# Side-chain substitutions in a minibinder against an S18 acetyltransferase

The target is ribosomal-protein-S18p-alanine acetyltransferase from Hyphomicrobiales.

Target sequence: MIFDRLWRPPSDAHVIPLRPDHARAMAALHAEAFARPWSAADLEAMTIDPMIVGDGLFLGRDRQPSGFALSRAVLDEAEILTVVIARRHHGKGFGKTLLAAHLGRVMARGVTDIFLEVEEGNRPAIALYEAFDFLHTGRRESYYVKTDGRRVAAQLMRRSSS

Starting minibinder sequence: SSRRLLDRVERRLPEARAELAEARAEAEREGTPEVLARVAELEAAIERYEEQQRYFARLPERYGPAYLDEPPRQ

Predicted complex (target, then binder):
């Protein structure tokens, strides 16, 4: 029994709506990824916000997410607020798995246009968004503050449904 | 930033109100089922826009006064 449960198939990933009890795990993931992470209290509030779509990536039988996405959807538009995958799980297609499910739920709200702002040097995220038909629409100078105090530009991207 | 979504709601609300005024005037001249349905749809849409305005007004109270202009974490 125990040794039968030690092996987990690599493709056993599930995307499930976020709940408030995921907020601590979300905060840890966010702090790993960003210089100015959101607190667990703010993330908890986001999971119950009626205008926010939140989805978590769960591996195997884990009760806490190994990645998550948050978008705010209002009228026929949405903004992606964040997409995070645990660093130890990068390079395995989990970003695509998470974003595919998340965008499906965002569009189910009646959203036809999705916007985002992403750090210009974040090539893996930009490539991910391009794979989901996000197009570059502009650039904002000196938008993000890095941990060393440097300011970097953002790429603006948009996805439209026909 | 969430400022984009708020700006969209604030642009759409006066447009919807102007459309409603036109639809109501048409309903007074000729209240066909199609015109009356459009009046009802516009009234419901305006109610949703006003609810969304109130939602955005509460965000700085919950997340801080600069929240609407903060960059997303990406």
């Amino acid at each position: 029994m125990i040794f039968d449960r030690l092996w987990r198939p690599p493709s056993d990933a599930h995307v499930i709506p976020l709940r408030p009890d995921h907020a601590r795990a979300m905060a840890a993931l966010h702090a790993e990824a960003f210089a100015r992470p959101w607190s667990a209290a703010d993330l908890e509030a986001m999971t119950i916000d009626p205008m926010i779509v939140g989805d978590g990536l769960f591996l195997g039988r884990d009760r806490q997410p190994s990645g998550f996405a948050l978008s705010r959807a209002v009228l026929d538009e949405a903004e992606i607020l964040t997409v995070v995958i645990a660093r130890r799980h990068h390079g395995k297609g989990f970003g695509k798995t998470l974003l595919a499910a998340h965008l499906g739920r965002v569009m189910a709200r009646g959203v036809t246009d999705i916007f985002l702002e992403v750090e210009e040097g974040n090539r893996p995220a930009i490539a991910l968004y391009e794979a989901f038909d996000f197009l570059h629409t502009g650039r904002r100078e000196s938008y993000y503050v890095k941990t060393d105090g440097r300011r970097v530009a953002a790429q603006l991207m948009r996805r439209s449904s026909s | 930033s969430s400022r984009r979504l708020l700006d969209r709601v604030e642009r759409r609300l006066p447009e919807a109100r102007a459309e409603l005024a036109e639809a109501r005037a048409e309903a007074e001249r000729e209240g066909t089922p199609e015109v009356l349905a459009r009046v009802a749809e516009l009234e419901a849409a305006i109610e949703r826009y006003e609810e969304q305005q109130r939602y955005f007004a509460r965000l700085p109270e919950r997340y801080g006064p600069a929240y609407l202009d903060e960059p997303p974490r990406q």

All structures and binding effects described here are inferred by computation rather than measured.

## Step 1: L5T

What does L5T do to binding? It is predicted to impair it, so the starting design remains the parent sequence, on which the next variant is built. The substitution puts a smaller, polar side chain in the binder's first helix. Neither version can be placed reliably on the target, so contacts cannot explain the result.

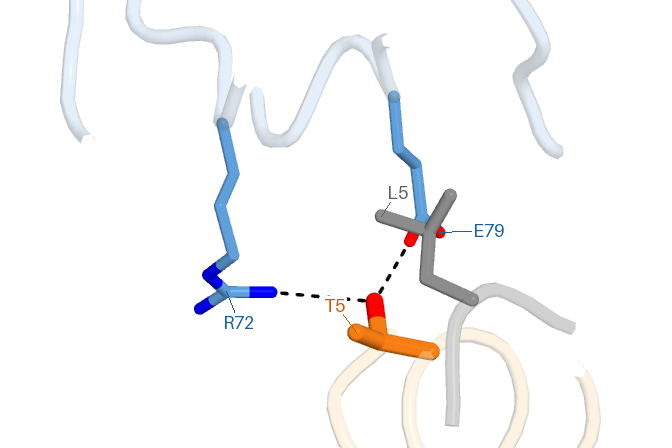
L5T near target R72 and E79, with the old binder laid onto the new pose, the old side chain in gray, the new one in orange and target residues in blue. The close-ups each come from a single predicted structure, whose polar contacts are dashed; the text follows the consensus of the predictions, so the two can differ.

## Step 2: Y55F

Should you prioritize Y55F when choosing binders to make? No, predicted binding falls, and the parent sequence keeps Y55. The substitution removes a hydroxyl from the binder's second helix while preserving the ring. That hydroxyl may have a polar partner, but neither design has a dependable pose to confirm it.

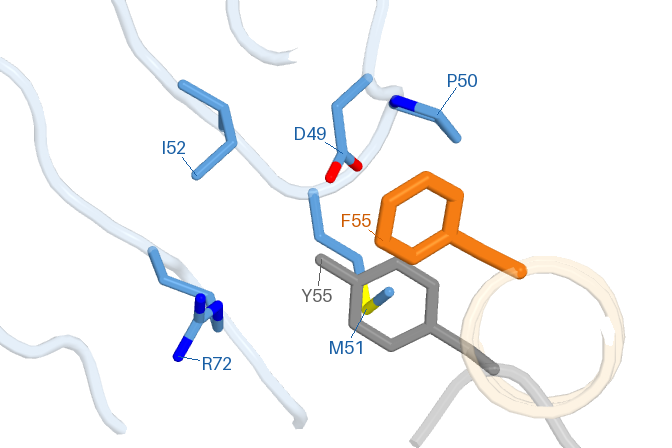
Y55F beside target D49, M51 and R72.

## Step 3: P72S

With P72S, does the binder become less sticky toward the target? No, it is predicted to become stickier, and S72 enters the parent sequence.

The binder, previously without a reliable placement, now has a defined pose. S72, in its C-terminal loop, rests against target L81 and hydrogen bonds to target E117 and Y144. One link to E117 uses the binder's own backbone. Proline restricts backbone shape and lacks an amide hydrogen, so its removal probably helps the loop fit against the target strand.

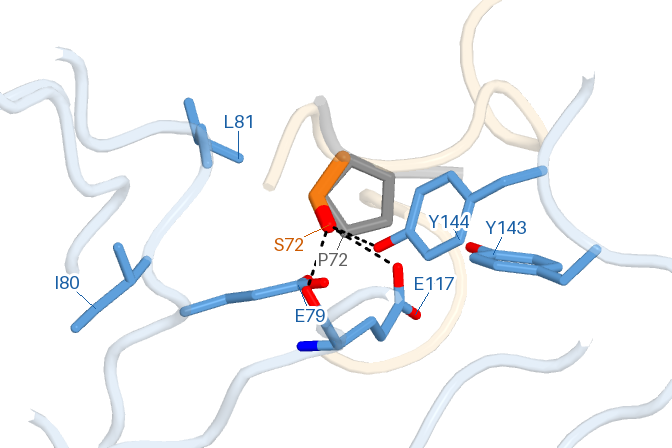
P72S among target L81, E117 and Y144.

## Step 4: Q74N

True or false: Q74N makes a weaker binder? False, the computed binding is stronger, and N74 is carried forward.

At the binder's C-terminus, either residue lies against target V118 and Y129 and hydrogen bonds to Y129 and the backbones of E117 and E119. Asparagine gains a bond to the backbone of target V83, while glutamine's bond to I80 and contact with T82 disappear. The shorter amide seems to suit this recess better.

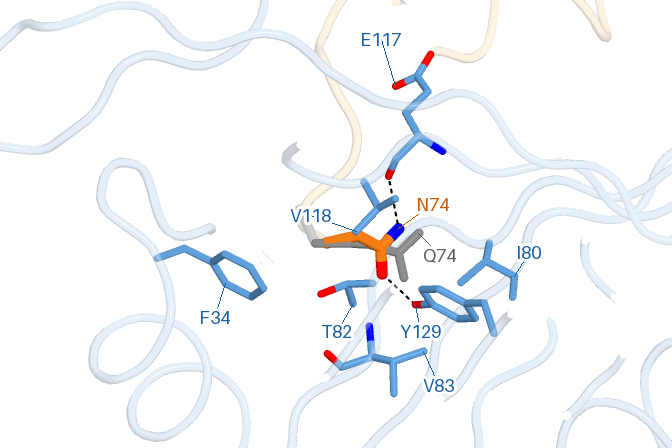
Q74N surrounded by target I80, T82, V83, E117 and Y129.

## Step 5: S72M

How does S72M affect binding? It weakens binding in the model, so the parent sequence keeps S72.

Methionine extends the loop's packing from target L81 to E79 and E117, and its backbone bonds to target E117 and Y144. However, serine's side-chain hydrogen bonds vanish, as does the bond from binder S1 to target E79. A long, nonpolar side chain may crowd this acidic spot.

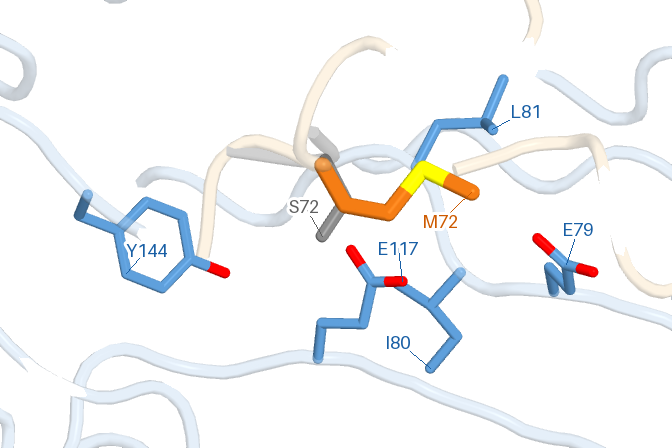
S72M next to target E79, L81, E117 and Y144.

## Step 6: Y63A

Is Y63A worth prioritizing? No, predicted binding falls sharply, and Y63 stays.

From the binder's second helix, the tyrosine covers D42, A45 and M46 on a target helix. With alanine, the binder can no longer be positioned with confidence. A methyl group offers far less surface than a ring, which suggests that this patch helps anchor the complex.

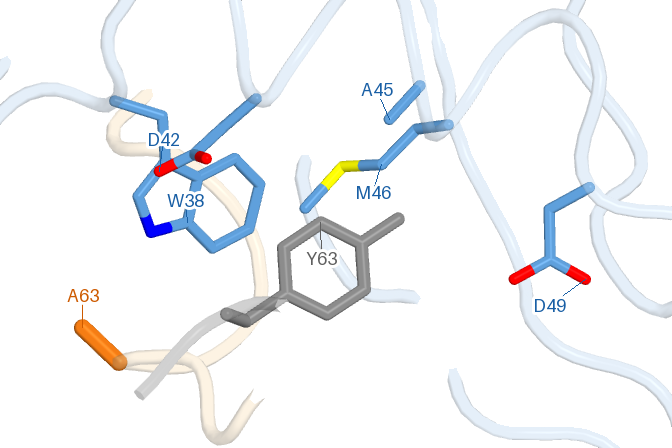
Y63A near target D42, A45 and M46, with the variant laid onto the earlier design's pose.

## Step 7: S2T+Q52L

Does S2T+Q52L leave the binder less sticky? No, it is expected to stick better, and both substitutions join the parent sequence.

In the first helix, T2 keeps serine's hydrogen bond to target R72, adding packing against that residue and a backbone bond to target E79. In the second, L52 meets target M51, V74 and L75 just as glutamine does, but is a closer chemical match for these nonpolar residues. Binder F56 loses contact with target R72. Because the substitutions arrive together, neither can take the credit alone.

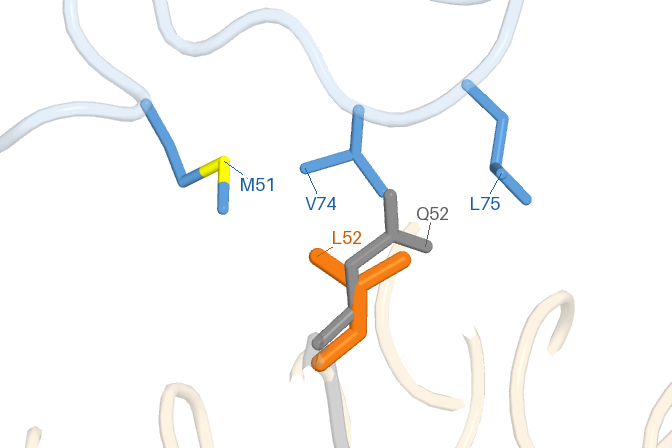
Q52L facing target M51, V74 and L75.

## Step 8: Y55K

True or false: Y55K weakens binding? True, the predicted loss is large, and Y55 is retained.

The tyrosine lies against target D49, M51 and R72 and hydrogen bonds to D49 and R72. The lysine variant has no trustworthy pose. Although lysine could in principle pair with the aspartate, it lacks the ring and would bring positive charge near the arginine, either of which may be costly.

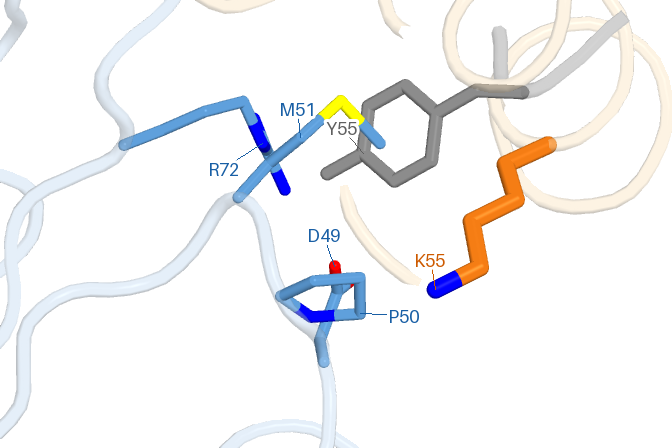
Y55K close to target D49, M51 and R72.

## Step 9: N74Q

What happens to binding with N74Q? It is computed to weaken, so N74 remains.

Glutamine regains contact with target T82 but loses the hydrogen bond to the backbone of target V83. In this parent sequence, either residue bonds to the backbones of target I80 and E117. Together with step 4, this points to the V83 bond as asparagine's likely advantage.

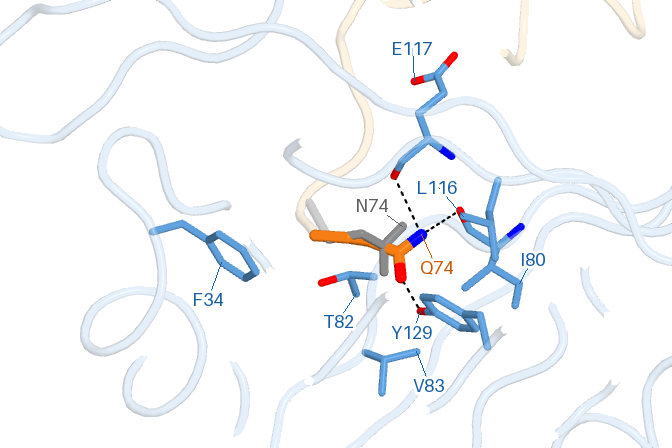
N74Q among target I80, T82, V83, E117 and Y129.

## Step 10: R62P

Should R62P be a priority to make? No, expected binding drops steeply, and the parent sequence keeps R62.

Near the end of the second helix, the arginine touches target A45 and forms a salt bridge with target D49. With proline, no reliable complex emerges. Proline both removes the charge and tends to disrupt helices, and this step cannot separate those effects.

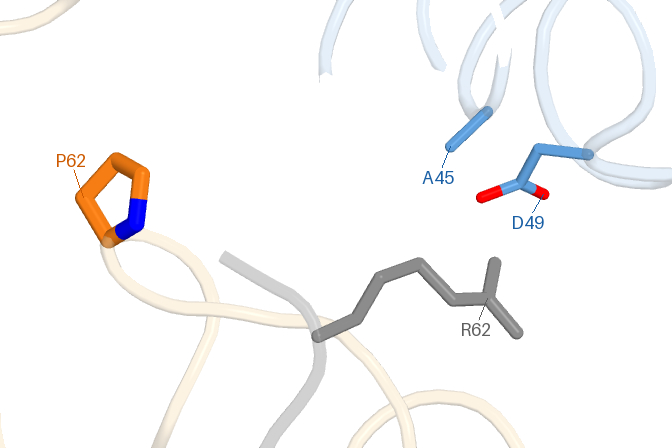
R62P near target A45 and D49, with the variant laid onto the earlier design's pose.

## Step 11: R8S

Is the R8S variant less sticky toward the target? No, it is predicted to be much stickier, and S8 is carried forward.

In the first helix, arginine forms salt bridges with target D76 and E77, whereas serine simply hydrogen bonds to E77. Nearby, binder R12 gains a salt bridge with target D76 and packing against L75. Binder L5 shifts from target V74 to A78, and binder R4 loses its bridge to target E77. The long, charged R8 may compete with R12 for this acidic patch, so replacing it could let the helix settle better.

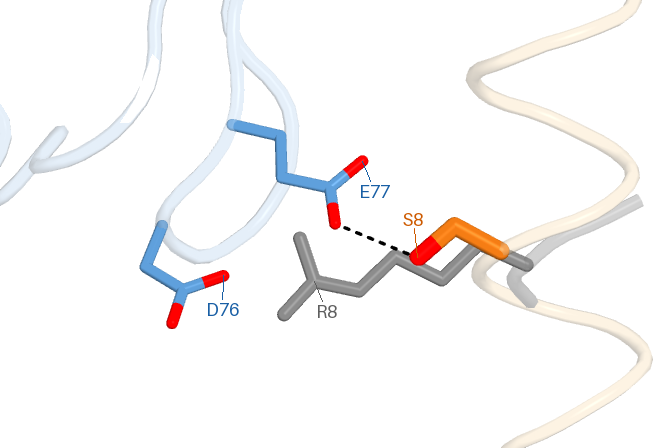
R8S beside target D76 and E77.

## Step 12: R12F

True or false: R12F gives a weaker binder? True, according to the prediction, so R12 stays.

Arginine lies along target L75 and pairs with D76 and E77, while phenylalanine makes no lasting contact. New links from binder S1 to target Y143 and from binder R4 to target E77 apparently fail to compensate. This part of the target seems to need a positive partner at binder position 12.

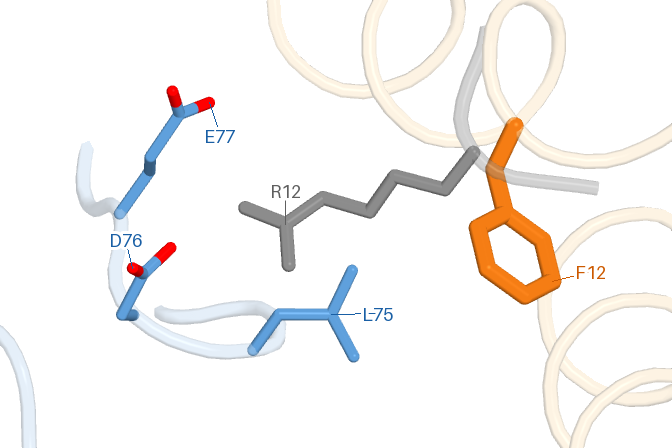
R12F opposite target L75, D76 and E77.

## Step 13: S72G

What effect does S72G have? It leaves modelled binding about the same, and the parent sequence keeps S72.

Glycine gives up serine's side-chain hydrogen bonds and its contact with target L81, yet bonds through its backbone to target E117 and Y144. Given the poorer results with proline and methionine, small size and an available backbone probably matter more here than the hydroxyl.

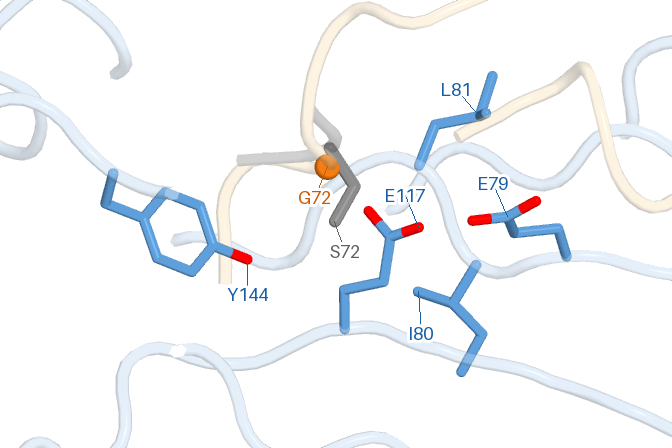
S72G near target L81, E117 and Y144.

## Step 14: Y49V

Does Y49V deserve priority? No, computed binding falls a long way, and Y49 is kept.

Tyrosine reaches from the second helix to target L75, whereas valine holds no steady contact. The first helix also loses links to target E77 and A78, while the far end of the second gains contacts with target D42, D49 and R72. The large ring may help seat both helices around L75.

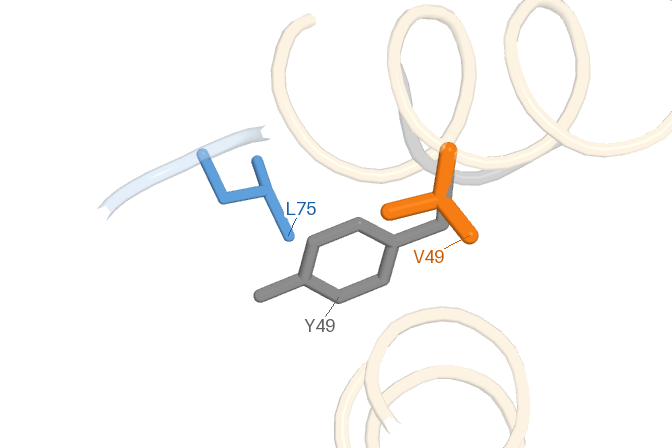
Y49V beside target L75.

## Step 15: F56L

Does F56L make the binder less sticky? Yes, far less sticky in the prediction, so F56 remains.

This second-helix ring presses against target V74, while leucine only grazes V74 and R72. Binder T2 also loses its hold on target R72, although binder L59 gains contact there. Nonpolar character alone appears insufficient, and the ring's size and shape probably support the surrounding fit.

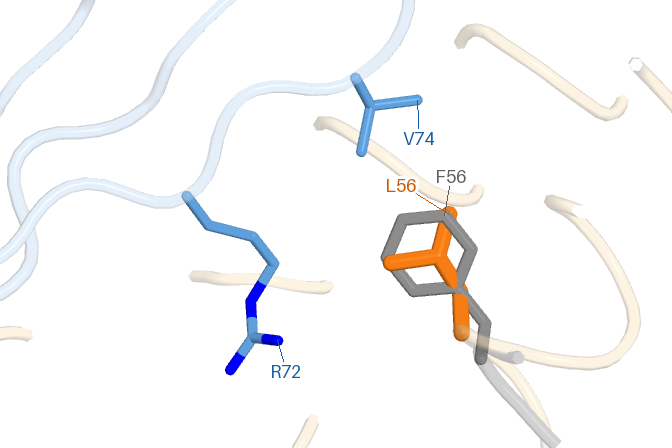
F56L facing target R72 and V74.

## Step 16: T2E+S8Q

True or false: T2E+S8Q weakens the binder? False, predicted binding hardly moves, and the parent sequence is unchanged.

Binder E2 replaces threonine's hydrogen bond to target R72 with a salt bridge and also touches target L81. Binder Q8 trades serine's bond to target E77 for one to the V74 backbone, and rests against L75 and E77. Meanwhile, binder R12 loses its bridge to target E77, and the N-terminal backbone loses its bonds to target E79. Gains and losses may cancel, though each substitution's separate effect is unknown.

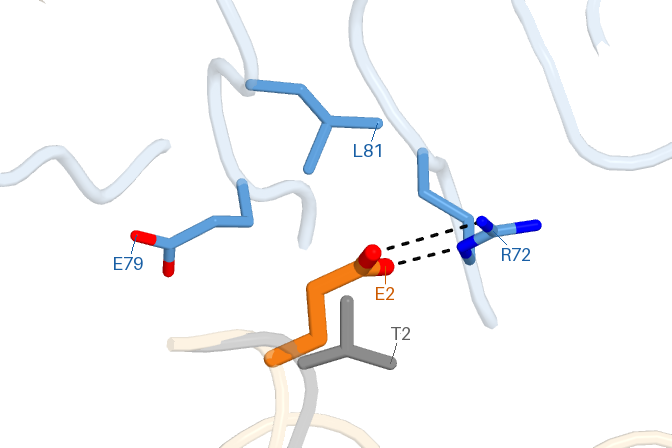
T2E near target R72, E79 and L81.

## Step 17: V9Y

What does V9Y do to binding? It is predicted to impair it severely, and V9 stays.

In the first helix, valine only brushes target V74 and L75, and tyrosine only brushes L75, so direct contacts explain little. Binder R48 gains packing on target L75 as binder R12 loses it, and binder Y55 loses packing on target R72. The bulky ring may disturb how the binder's helices sit together.

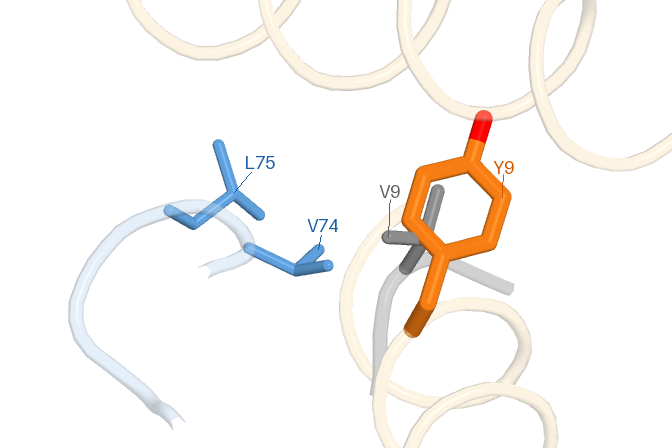
V9Y next to target V74 and L75.

## What this target wants from a binder

The best design overall carries S2T+R8S+Q52L+P72S+Q74N. It is predicted to bind far better than the start and has a confidently modelled interface.

Final sequence: STRRLLDSVERRLPEARAELAEARAEAEREGTPEVLARVAELEAAIERYEELQRYFARLPERYGPAYLDEPSRN

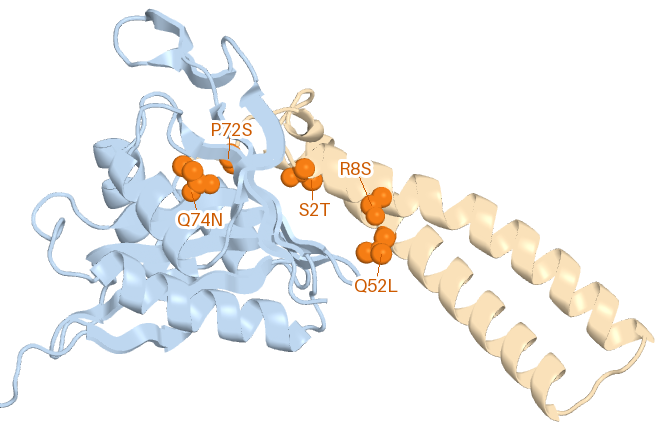
The whole final complex, with the target in pale blue, the binder in pale orange and side chains that differ from the start as orange spheres.

The predictions favor a C-terminal loop that hydrogen bonds to the target's strands, with serine or glycine at binder position 72 and asparagine at 74. Between them, binder R73 contacts target H30, F34, R36 and W38, though no step tests its contribution.

On the second helix, they favor aromatic side chains: Y49 against target L75, Y55 at target D49 and R72, F56 on target V74, and Y63 over target A45 and M46. Binder R62 supplies a positive partner for target D49. On the first helix, they favor leucine at 5, a neutral polar residue at 8, compact valine at 9 and arginine at 12 for target D76 and E77. Binder T2 and L52 are supported as a pair.

The predictions argue against shrinking or replacing the second helix's rings, removing the Y55 hydroxyl, and placing proline at binder positions 62 or 72. They also disfavor threonine at 5, arginine at 8, tyrosine at 9, phenylalanine at 12, methionine at 72 and glutamine at 74.